Acidic side chains are costly to bury, because a binder must replace the water it strips from them. The site on this target, a pyridoxamine 5'-phosphate oxidase family protein from an unclassified Boseongicola, posed that problem: D131, E136 and E137 lay among the nonpolar P128, M138 and L141, on helical segments joined by a short loop.

Target sequence: MLDAEAQRIIREFPLGIVATVTPDGEPAAAPKGTFLALGDDAIAYGDIRSPGTRRNLAKAPSAEVVFVDPFRRKGVRVCGPATIIGRRDPSFAELYPMWEEAWGELSTRISHLVRIGAERVLHLATPPYDDGATEEEMIALYKSRFAELYP

Starting antibody Fv: VH: EVQLVESGAEVKKPGSSVKVSCMASGGSFGTYGISWVRQAPGQGLEWMGGIIALSGKTNYAQKFQGRVTITADASTSTVYMELSSLRSEDTAVYYCARAPLRVLGGRLTFYMDVWGQGTTVTVSS VL: QSALTQPASLSGSPGQSITISCSGSSSEIGDDNYVSWYQQHPGKAPKLIIYDDSKRASGVSDRLSGSKSGTTASLTISGLQAEDEADYYCSSEVGPNVFVFGGGTKLTVL

Folding the sequences together gives this model.
């Protein structure tokens, strides 16, 4: 189940890296920028132009999705069954308003919703937390790092 | 450039306390630690303790546990060290040193890079 | 009383190389402990010269180098000059923002 911290990470950093298995049994990964948490038991993204990912999921309907908060240096991995929801599915009409609210006009390009059940959820954190670092310290450090890169 | 400016020399009686200040000039403490290091006449450097200014987290050397208190005031970019129950052996120069917070090899780590000028504390009756 | 062991004094002639040792337990100087070196001239505050075992601080001559092997750190000064006459201290970070010092080495240049 997705706890409050997992839902925060997904809400604030909705770019998820979706790992799937190709028909040949090889790993594949692709970023999807439109993730939303669906309560505490699922996540979903709006697919615009990812037919390869959808093809992989049609054959092997399991995915792992990784989200990263690059400032707190925390993340979450969500693994579970994947369901592809086309526009004709009644679930599409039920869920789609959430994407319209979050992304406005971009949502009109969504051809499918891809739902991943949150069967396994693993929290990730940078090792300095084991040394007594605080979130405030990590945020300050990485804000400074990014300001150096993009002044 | 960041400079650390310490408060002036002190003459104290045994049994009293001293409070030395350390102010960052030309910057702020940010994610830095501030350490206090003392040096008795003719003796070596002795780490007393430190604080991470942003979180207020402190660590003290066992020898000084219970007698030393280190605090930070972020609004003035100043760290204070108070040493209580003074005795003649506490006569020393007291330095503050800043230590940048870093993550190396997945570990939170610090090193003392900029030092204050030192504050002489004399304990005599 | 110092946690780290240094020779109390060393001497050398101008132009020679000298190495100052700094030894501790495996919990004081080990793979996970970064060692720093400080130079202190009489009446002055200490100055950082080496950090992270072997990195020179800004403005420090390349005649000074640091290394660490096992539980011993070393500071080497090549081409000794009169200005190198000072007290030298090693330190180790034994926990996050927690330090210990060596007893110091008085280096005399004769």
């Amino acid at each position: 189940m997705l706890d409050a911290e997992a839902q925060r990470i997904i809400r604030e950093f909705p770019l998820g890296i979706v790992a799937t298995v190709t028909p040949d049994g090889e790993p594949a990964a692709a970023p999807k920028g439109t993730f939303l948490a669906l309560g505490d038991d699922a996540i979903a993204y709006g697919d615009i132009r990812s037919p390869g990912t959808r093809r992989n999921l049609a054959k092997a309907p399991s995915a792992e999705v990784v989200f990263v908060d690059p400032f707190r240096r925390k993340g979450v991995r969500v693994c579970g069954p994947a369901t592809i929801i086309g526009r004709r599915d009644p679930s599409f009409a039920e869920l789609y308003p959430m994407w319209e609210e979050a992304w406005g006009e971009l949502s009109t390009r969504i051809s499918h919703l891809v739902r991943i059940g949150a069967e396994r959820v693993l929290h990730l954190a940078t090792p300095p937390y084991d040394d007594g670092a605080t979130e405030e310290e990590m945020i300050a450090l990485y804000k400074s790092r990014f300001a150096e890169l993009y002044p | 450039e960041v400079q650390l400016v310490e408060s002036g020399a002190e003459v104290k009686k045994p049994g009293s306390s001293v409070k030395v200040s350390c102010m960052a000039s030309g910057g702020s403490f940010g994610t830095y630690g501030i350490s206090w290091v003392r040096q008795a006449p003719g003796q070596g450097l002795e780490w007393m303790g430190g604080i991470i200014a942003l979180s207020g987290k402190t660590n003290y050397a066992q020898k000084f546990q219970g007698r030393v208190t280190i605090t930070a005031d972020a609004s003035t970019s100043t760290v204070y060290m108070e040493l209580s129950s003074l005795r003649s052996e506490d006569t020393a120069v007291y330095y503050c040193a800043r230590a940048p917070l870093r993550v190396l090899g997945g570990r939170l780590t610090f090193y003392m890079d900029v030092w204050g000028q030192g504050t002489t504390v004399t304990v005599s009756s | 009383q110092s946690a780290l062991t240094q020779p109390a004094s060393l001497s050398g002639s101008p132009g020679q190389s000298i190495t100052i040792s700094c030894s501790g337990s495996s919990s004081e100087i080990g793979d996970d402990n970064y060692v720093s070196w400080y130079q202190q001239h009489p009446g002055k505050a200490p100055k950082l010269i080496i950090y992270d075992d072997s990195k020179r601080a800004s403005g420090v001559s390349d005649r000074l180098s640091g290394s660490k092997s096992g539980t011993t750190a070393s500071l080497t000064i090549s081409g000794l000059q009169a200005e190198d006459e000072a007290d030298y201290y090693c330190s180790s970070e034994v926990g996050p923002n927690v330090f210990v010092f060596g007893g110091g080495t008085k280096l005399t240049v004769l």

Binder residues carry H: or L: for the heavy or light chain, target residues have no prefix, and numbering is sequential along each chain. All structures and binding effects here were computed by a prediction model, not measured in a laboratory.

## Step 1: H:L54Y, H:S55Y, H:K57E

The first step evaluated H:L54Y, H:S55Y and H:K57E, all in CDR-H2, and predicted a far looser binder than the starting design. Originally, H:L54 rested against E136 and E137, H:S55 hydrogen-bonded to E137, and H:K57 grazed D131 and G132. The variant could not be placed reliably. Bulky rings or an added negative charge may have suited this acidic surface poorly, but their effects could not be separated.

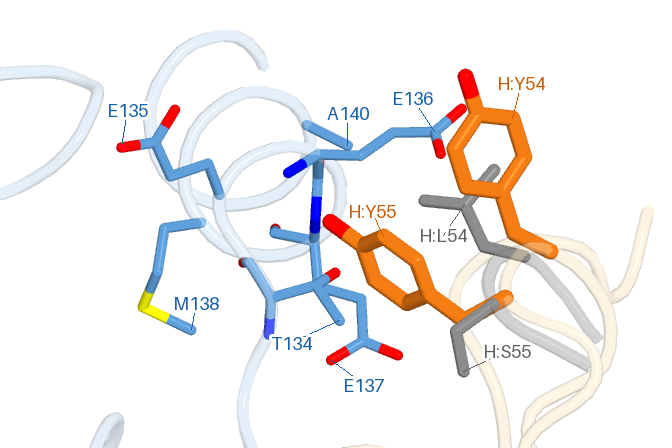
H:S55Y and H:L54Y overlaid on the earlier pose near E136 and E137, with old side chains gray, new ones orange and target residues blue. These views use one predicted model apiece and draw its polar contacts as dashes; the text goes by what most predictions agree on, which may be fewer bonds.

## Step 2: H:L54I, H:S55G, H:L101F

Together, H:L54I, H:S55G and H:L101F seemed not to matter for predicted binding. Isoleucine kept leucine's contacts, glycine gave up the hydrogen bond to E137, and phenylalanine only brushed E137 and L141. H:L108 traded D131 for E137, and H:T31 left A140. These contacts did not explain the unchanged outcome, and the starting design stayed.

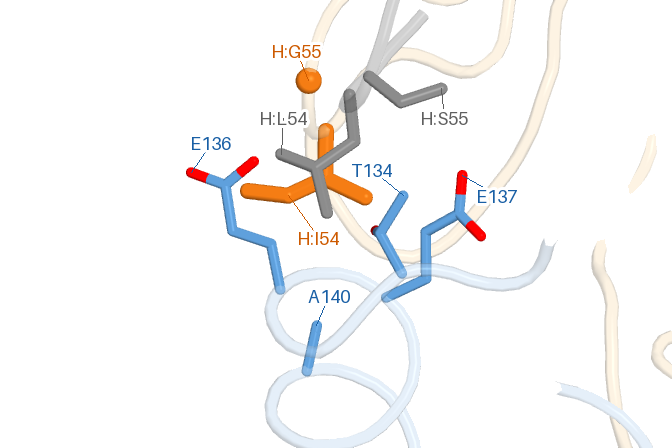
H:L54I and H:S55G beside T134, E136, E137 and A140.

## Step 3: H:L101M

The H:L101M variant was predicted to bind more avidly than the starting design. At this CDR-H3 position, both leucine and methionine lay against E137, so no new contact explained the gain. The flexible, unbranched methionine may simply have fitted better. The change was carried forward.

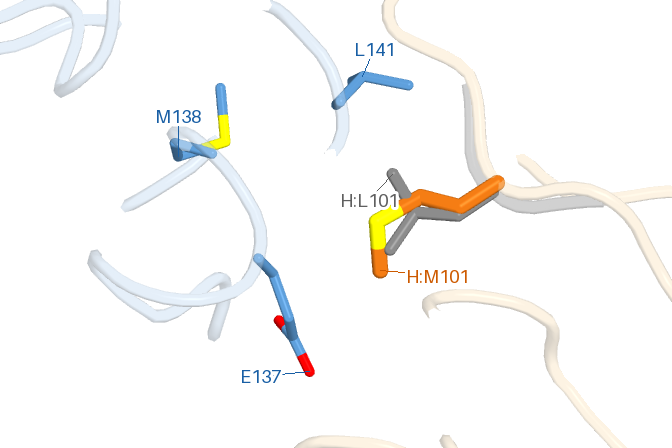
H:L101M with E137, M138 and L141.

## Step 4: H:S55A

Carrying H:S55A, the binder was expected to attach far less firmly than the best design so far. Alanine lacked the hydroxyl that had bonded to E137, and no dependable pose emerged. Losing that bond probably mattered, although glycine had been tolerated in step 2, perhaps through its backbone freedom or the accompanying changes. Serine stayed.

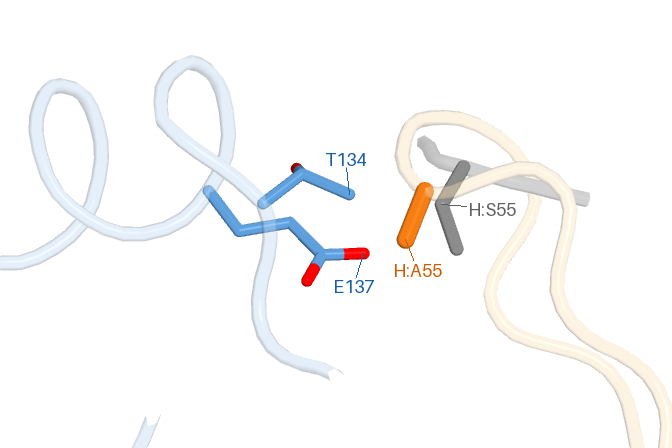
H:S55A overlaid on the earlier pose, near T134 and E137.

## Step 5: H:L54F

With H:L54F under evaluation, the predicted result was a much looser binder than the best design so far. Leucine had nestled against E136 and E137, whereas the phenylalanine variant had no trustworthy placement. A rigid ring may have fitted this helix face poorly, and the change was dropped.

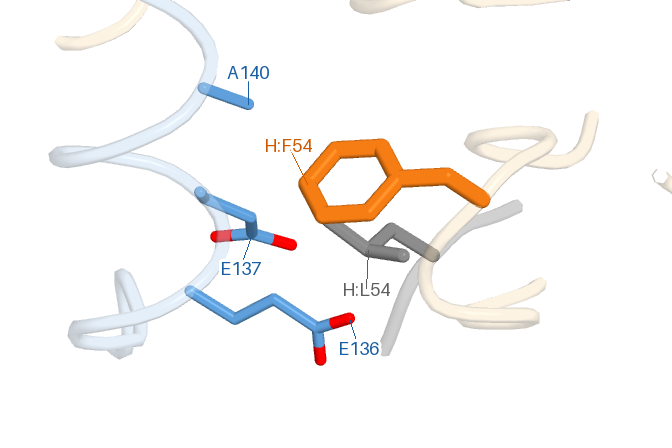
H:L54F beside E136, E137 and A140.

## Step 6: H:I52R

H:I52R seemed to help binding in the model. Isoleucine at this CDR-H2 position had scarcely reached E137. Arginine formed a salt bridge with it and a hydrogen bond to the backbone of G132. Its long, positively charged side chain plausibly supplied the polar partners that a partly buried acid and loop backbone need. It joined H:L101M in the best design so far.

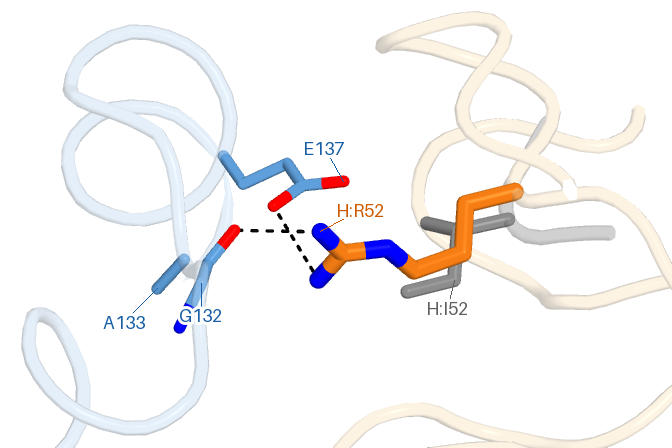
H:I52R with G132, A133 and E137.

## Step 7: H:S55W, H:V103I, H:R107T

The variant with H:S55W, H:V103I and H:R107T was predicted to bind far less avidly than the best design so far. Tryptophan leaned on T134 in place of serine's bond to E137. In CDR-H3, isoleucine extended valine's contact with P128 to M138, L141 and Y142, while threonine removed a positive charge near D131. L:P96 also lost its contact with D131. The wider nonpolar contact apparently could not offset the losses, and none of these changes was kept.

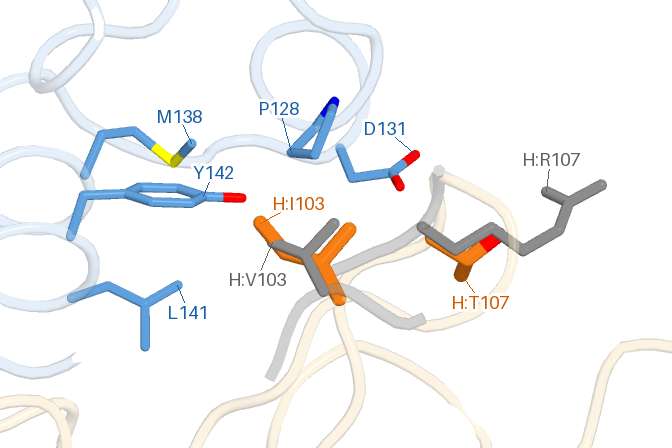
H:V103I and H:R107T among P128, D131, M138, L141 and Y142.

## Step 8: H:M101N

With H:M101N, the binder was expected to hold the target much less firmly. In the best design so far, methionine lay against both E137 and L141, but the asparagine variant could not be positioned with confidence. A short polar amide was probably a poor substitute where leucine and methionine had offered nonpolar surface. Methionine remained.

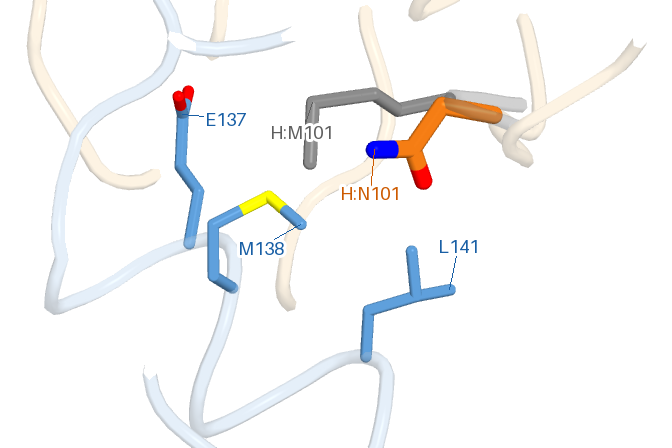
H:M101N near E137, M138 and L141.

## Step 9: H:L54R

The change evaluated here was H:L54R, and it gave a looser predicted binder than the best design so far. Arginine lay against E136 and formed a salt bridge with it, but lost leucine's contact with E137. An ion pair must repay the cost of shedding water, and this one may not have made up for the lost packing. Leucine was retained.

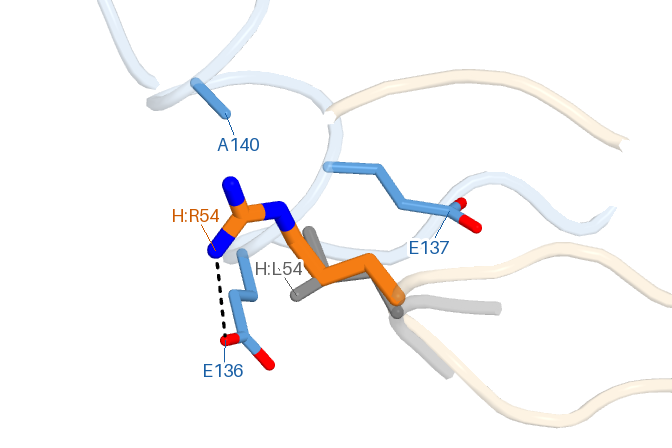
H:L54R with E136, E137 and A140.

## Step 10: H:R52P

H:R52P appeared to hurt predicted binding severely. Proline only grazed E137, and both the salt bridge and the hydrogen bond to G132 disappeared. H:T31 gained contact with L141, and H:S55 a backbone hydrogen bond with E137, but these evidently did not compensate. Proline may also have constrained the loop. Arginine stayed.

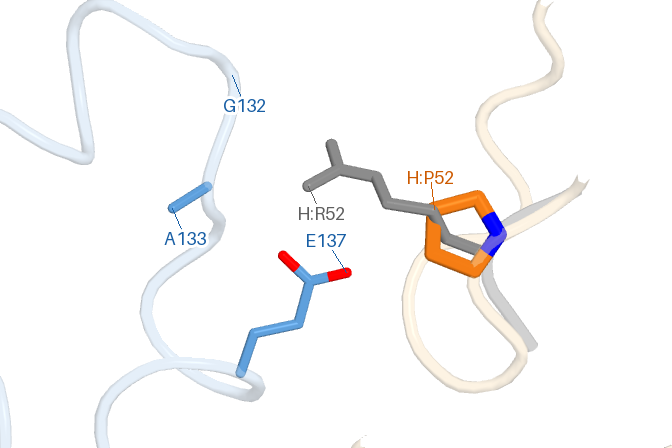
H:R52P beside G132, A133 and E137.

## Step 11: H:L54Y

The H:L54Y variant was computed to bind less avidly than the best design so far. Tyrosine kept the contacts with E136 and E137 and added A140, so the contacts did not explain the decline. Taken with step 5, the result suggested that this position preferred an aliphatic shape to a ring. The change was discarded.

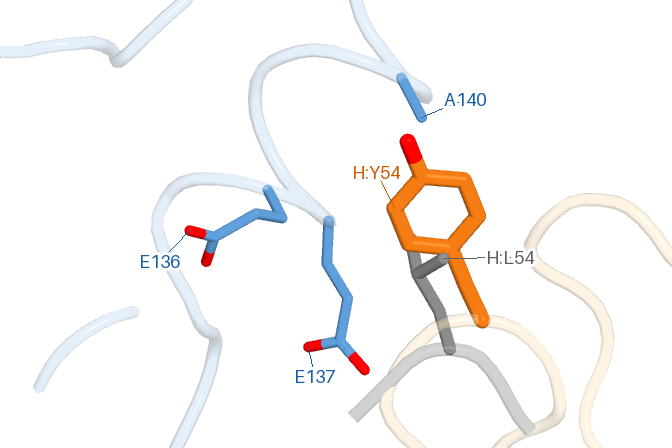
H:L54Y near E136, E137 and A140.

## Step 12: H:G106N

Carrying H:G106N, the binder was expected to attach about as firmly as the best design so far. This CDR-H3 glycine had skimmed P127, P128 and D131, whereas asparagine settled against P127. That contact, seemingly at the edge of the site, brought no clear benefit, and glycine was kept.

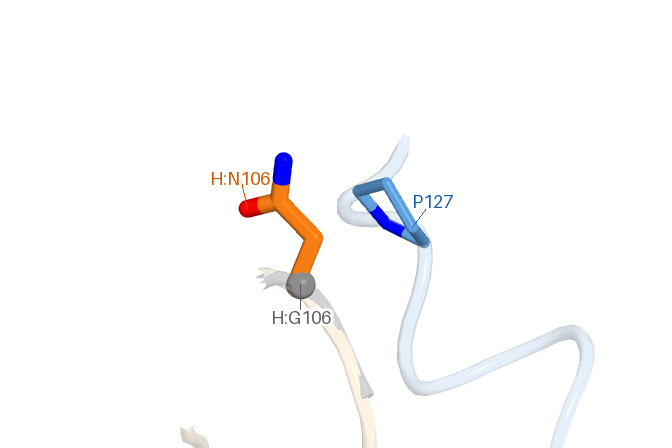
H:G106N beside P127.

## Step 13: H:R52Y, H:S55E, H:L108F

Evaluating H:R52Y, H:S55E and H:L108F together gave a far looser predicted binder than the best design so far. Arginine and serine had both engaged E137, while H:L108 had touched D131 and A133 and made a backbone hydrogen bond with D131. No reliable pose was found for the variant. Removing a positive charge and adding a negative one near E137 plausibly hurt, though no single change could be blamed. All were dropped.

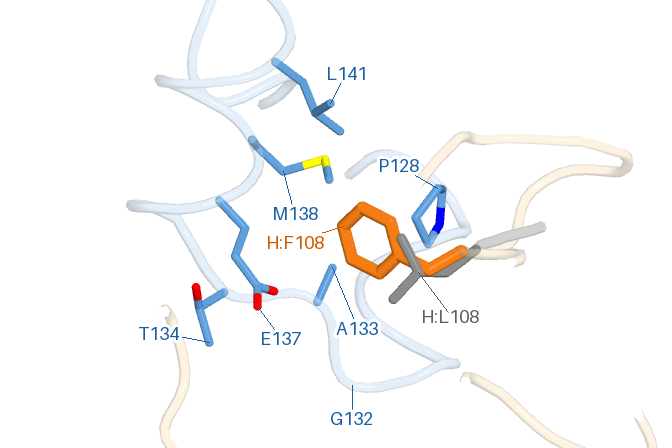
H:L108F overlaid on the earlier pose, near P128, A133, E137 and M138.

## Step 14: H:A53L, L:G95K, L:P96A

The combination of H:A53L, L:G95K and L:P96A seemed to help modelled binding. Neither H:53 in CDR-H2 nor L:95 in CDR-L3 touched the target steadily, before or after, and L:A96 only brushed D131, where proline had rested. Elsewhere, H:V103 gained M138, and H:L108 stopped packing against D131. The contacts left the gain unexplained, although shifted loops or lysine's attraction to the acidic surface might have contributed. The changes were carried forward together.

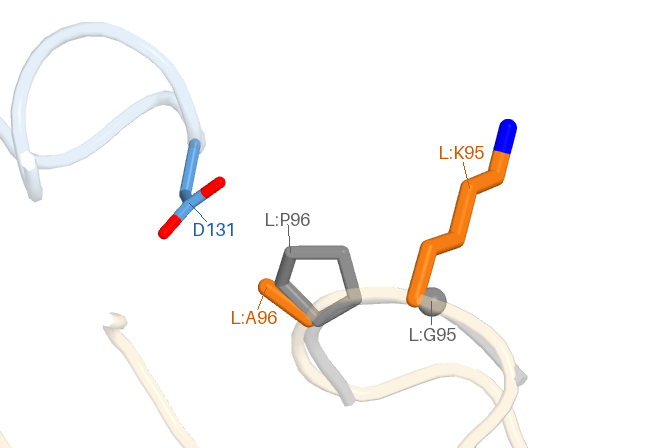
L:P96A and L:G95K, shown with D131.

## What the target wanted

The best design overall carried H:I52R, H:A53L, H:L101M, L:G95K and L:P96A. It was predicted to bind far better than the start, with moderate confidence in its interface.

Final sequence: VH: EVQLVESGAEVKKPGSSVKVSCMASGGSFGTYGISWVRQAPGQGLEWMGGIRLLSGKTNYAQKFQGRVTITADASTSTVYMELSSLRSEDTAVYYCARAPMRVLGGRLTFYMDVWGQGTTVTVSS VL: QSALTQPASLSGSPGQSITISCSGSSSEIGDDNYVSWYQQHPGKAPKLIIYDDSKRASGVSDRLSGSKSGTTASLTISGLQAEDEADYYCSSEVKANVFVFGGGTKLTVL

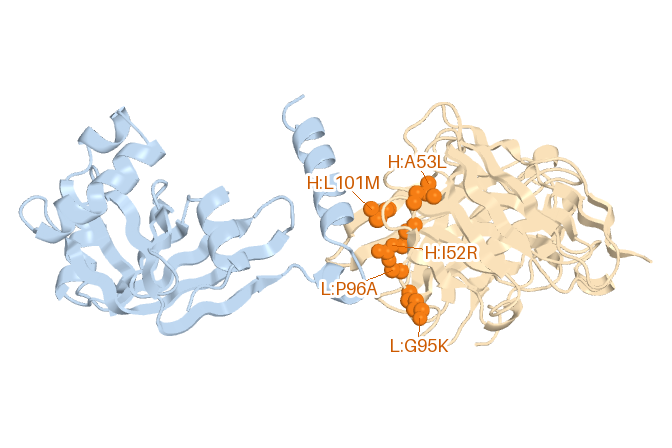
The final complex, with the target pale blue, the binder pale orange and side chains that differ from the start as orange spheres.

The predictions favored a heavy-chain interface centred on E137, with a long cation at H:52 that also reached the G132 backbone, and a small hydroxyl at H:55. Around these, they favored aliphatic leucine at H:54 against E136 and E137, and flexible, nonpolar methionine at H:101 against E137 and L141. H:V103 covered P128 and M138, H:L108 met A133 and kept its backbone hydrogen bond with D131, and H:K57 bonded to the G132 backbone, though none of these positions was varied alone.

The predictions disfavored rings or arginine at H:54, proline at H:52, alanine at H:55 and asparagine at H:101, along with combinations that put a bulky or acidic residue at H:55. Extra contacts, even a salt bridge, did not ensure better predicted binding. The favored designs gave E137 polar partners while preserving the nonpolar fit around it.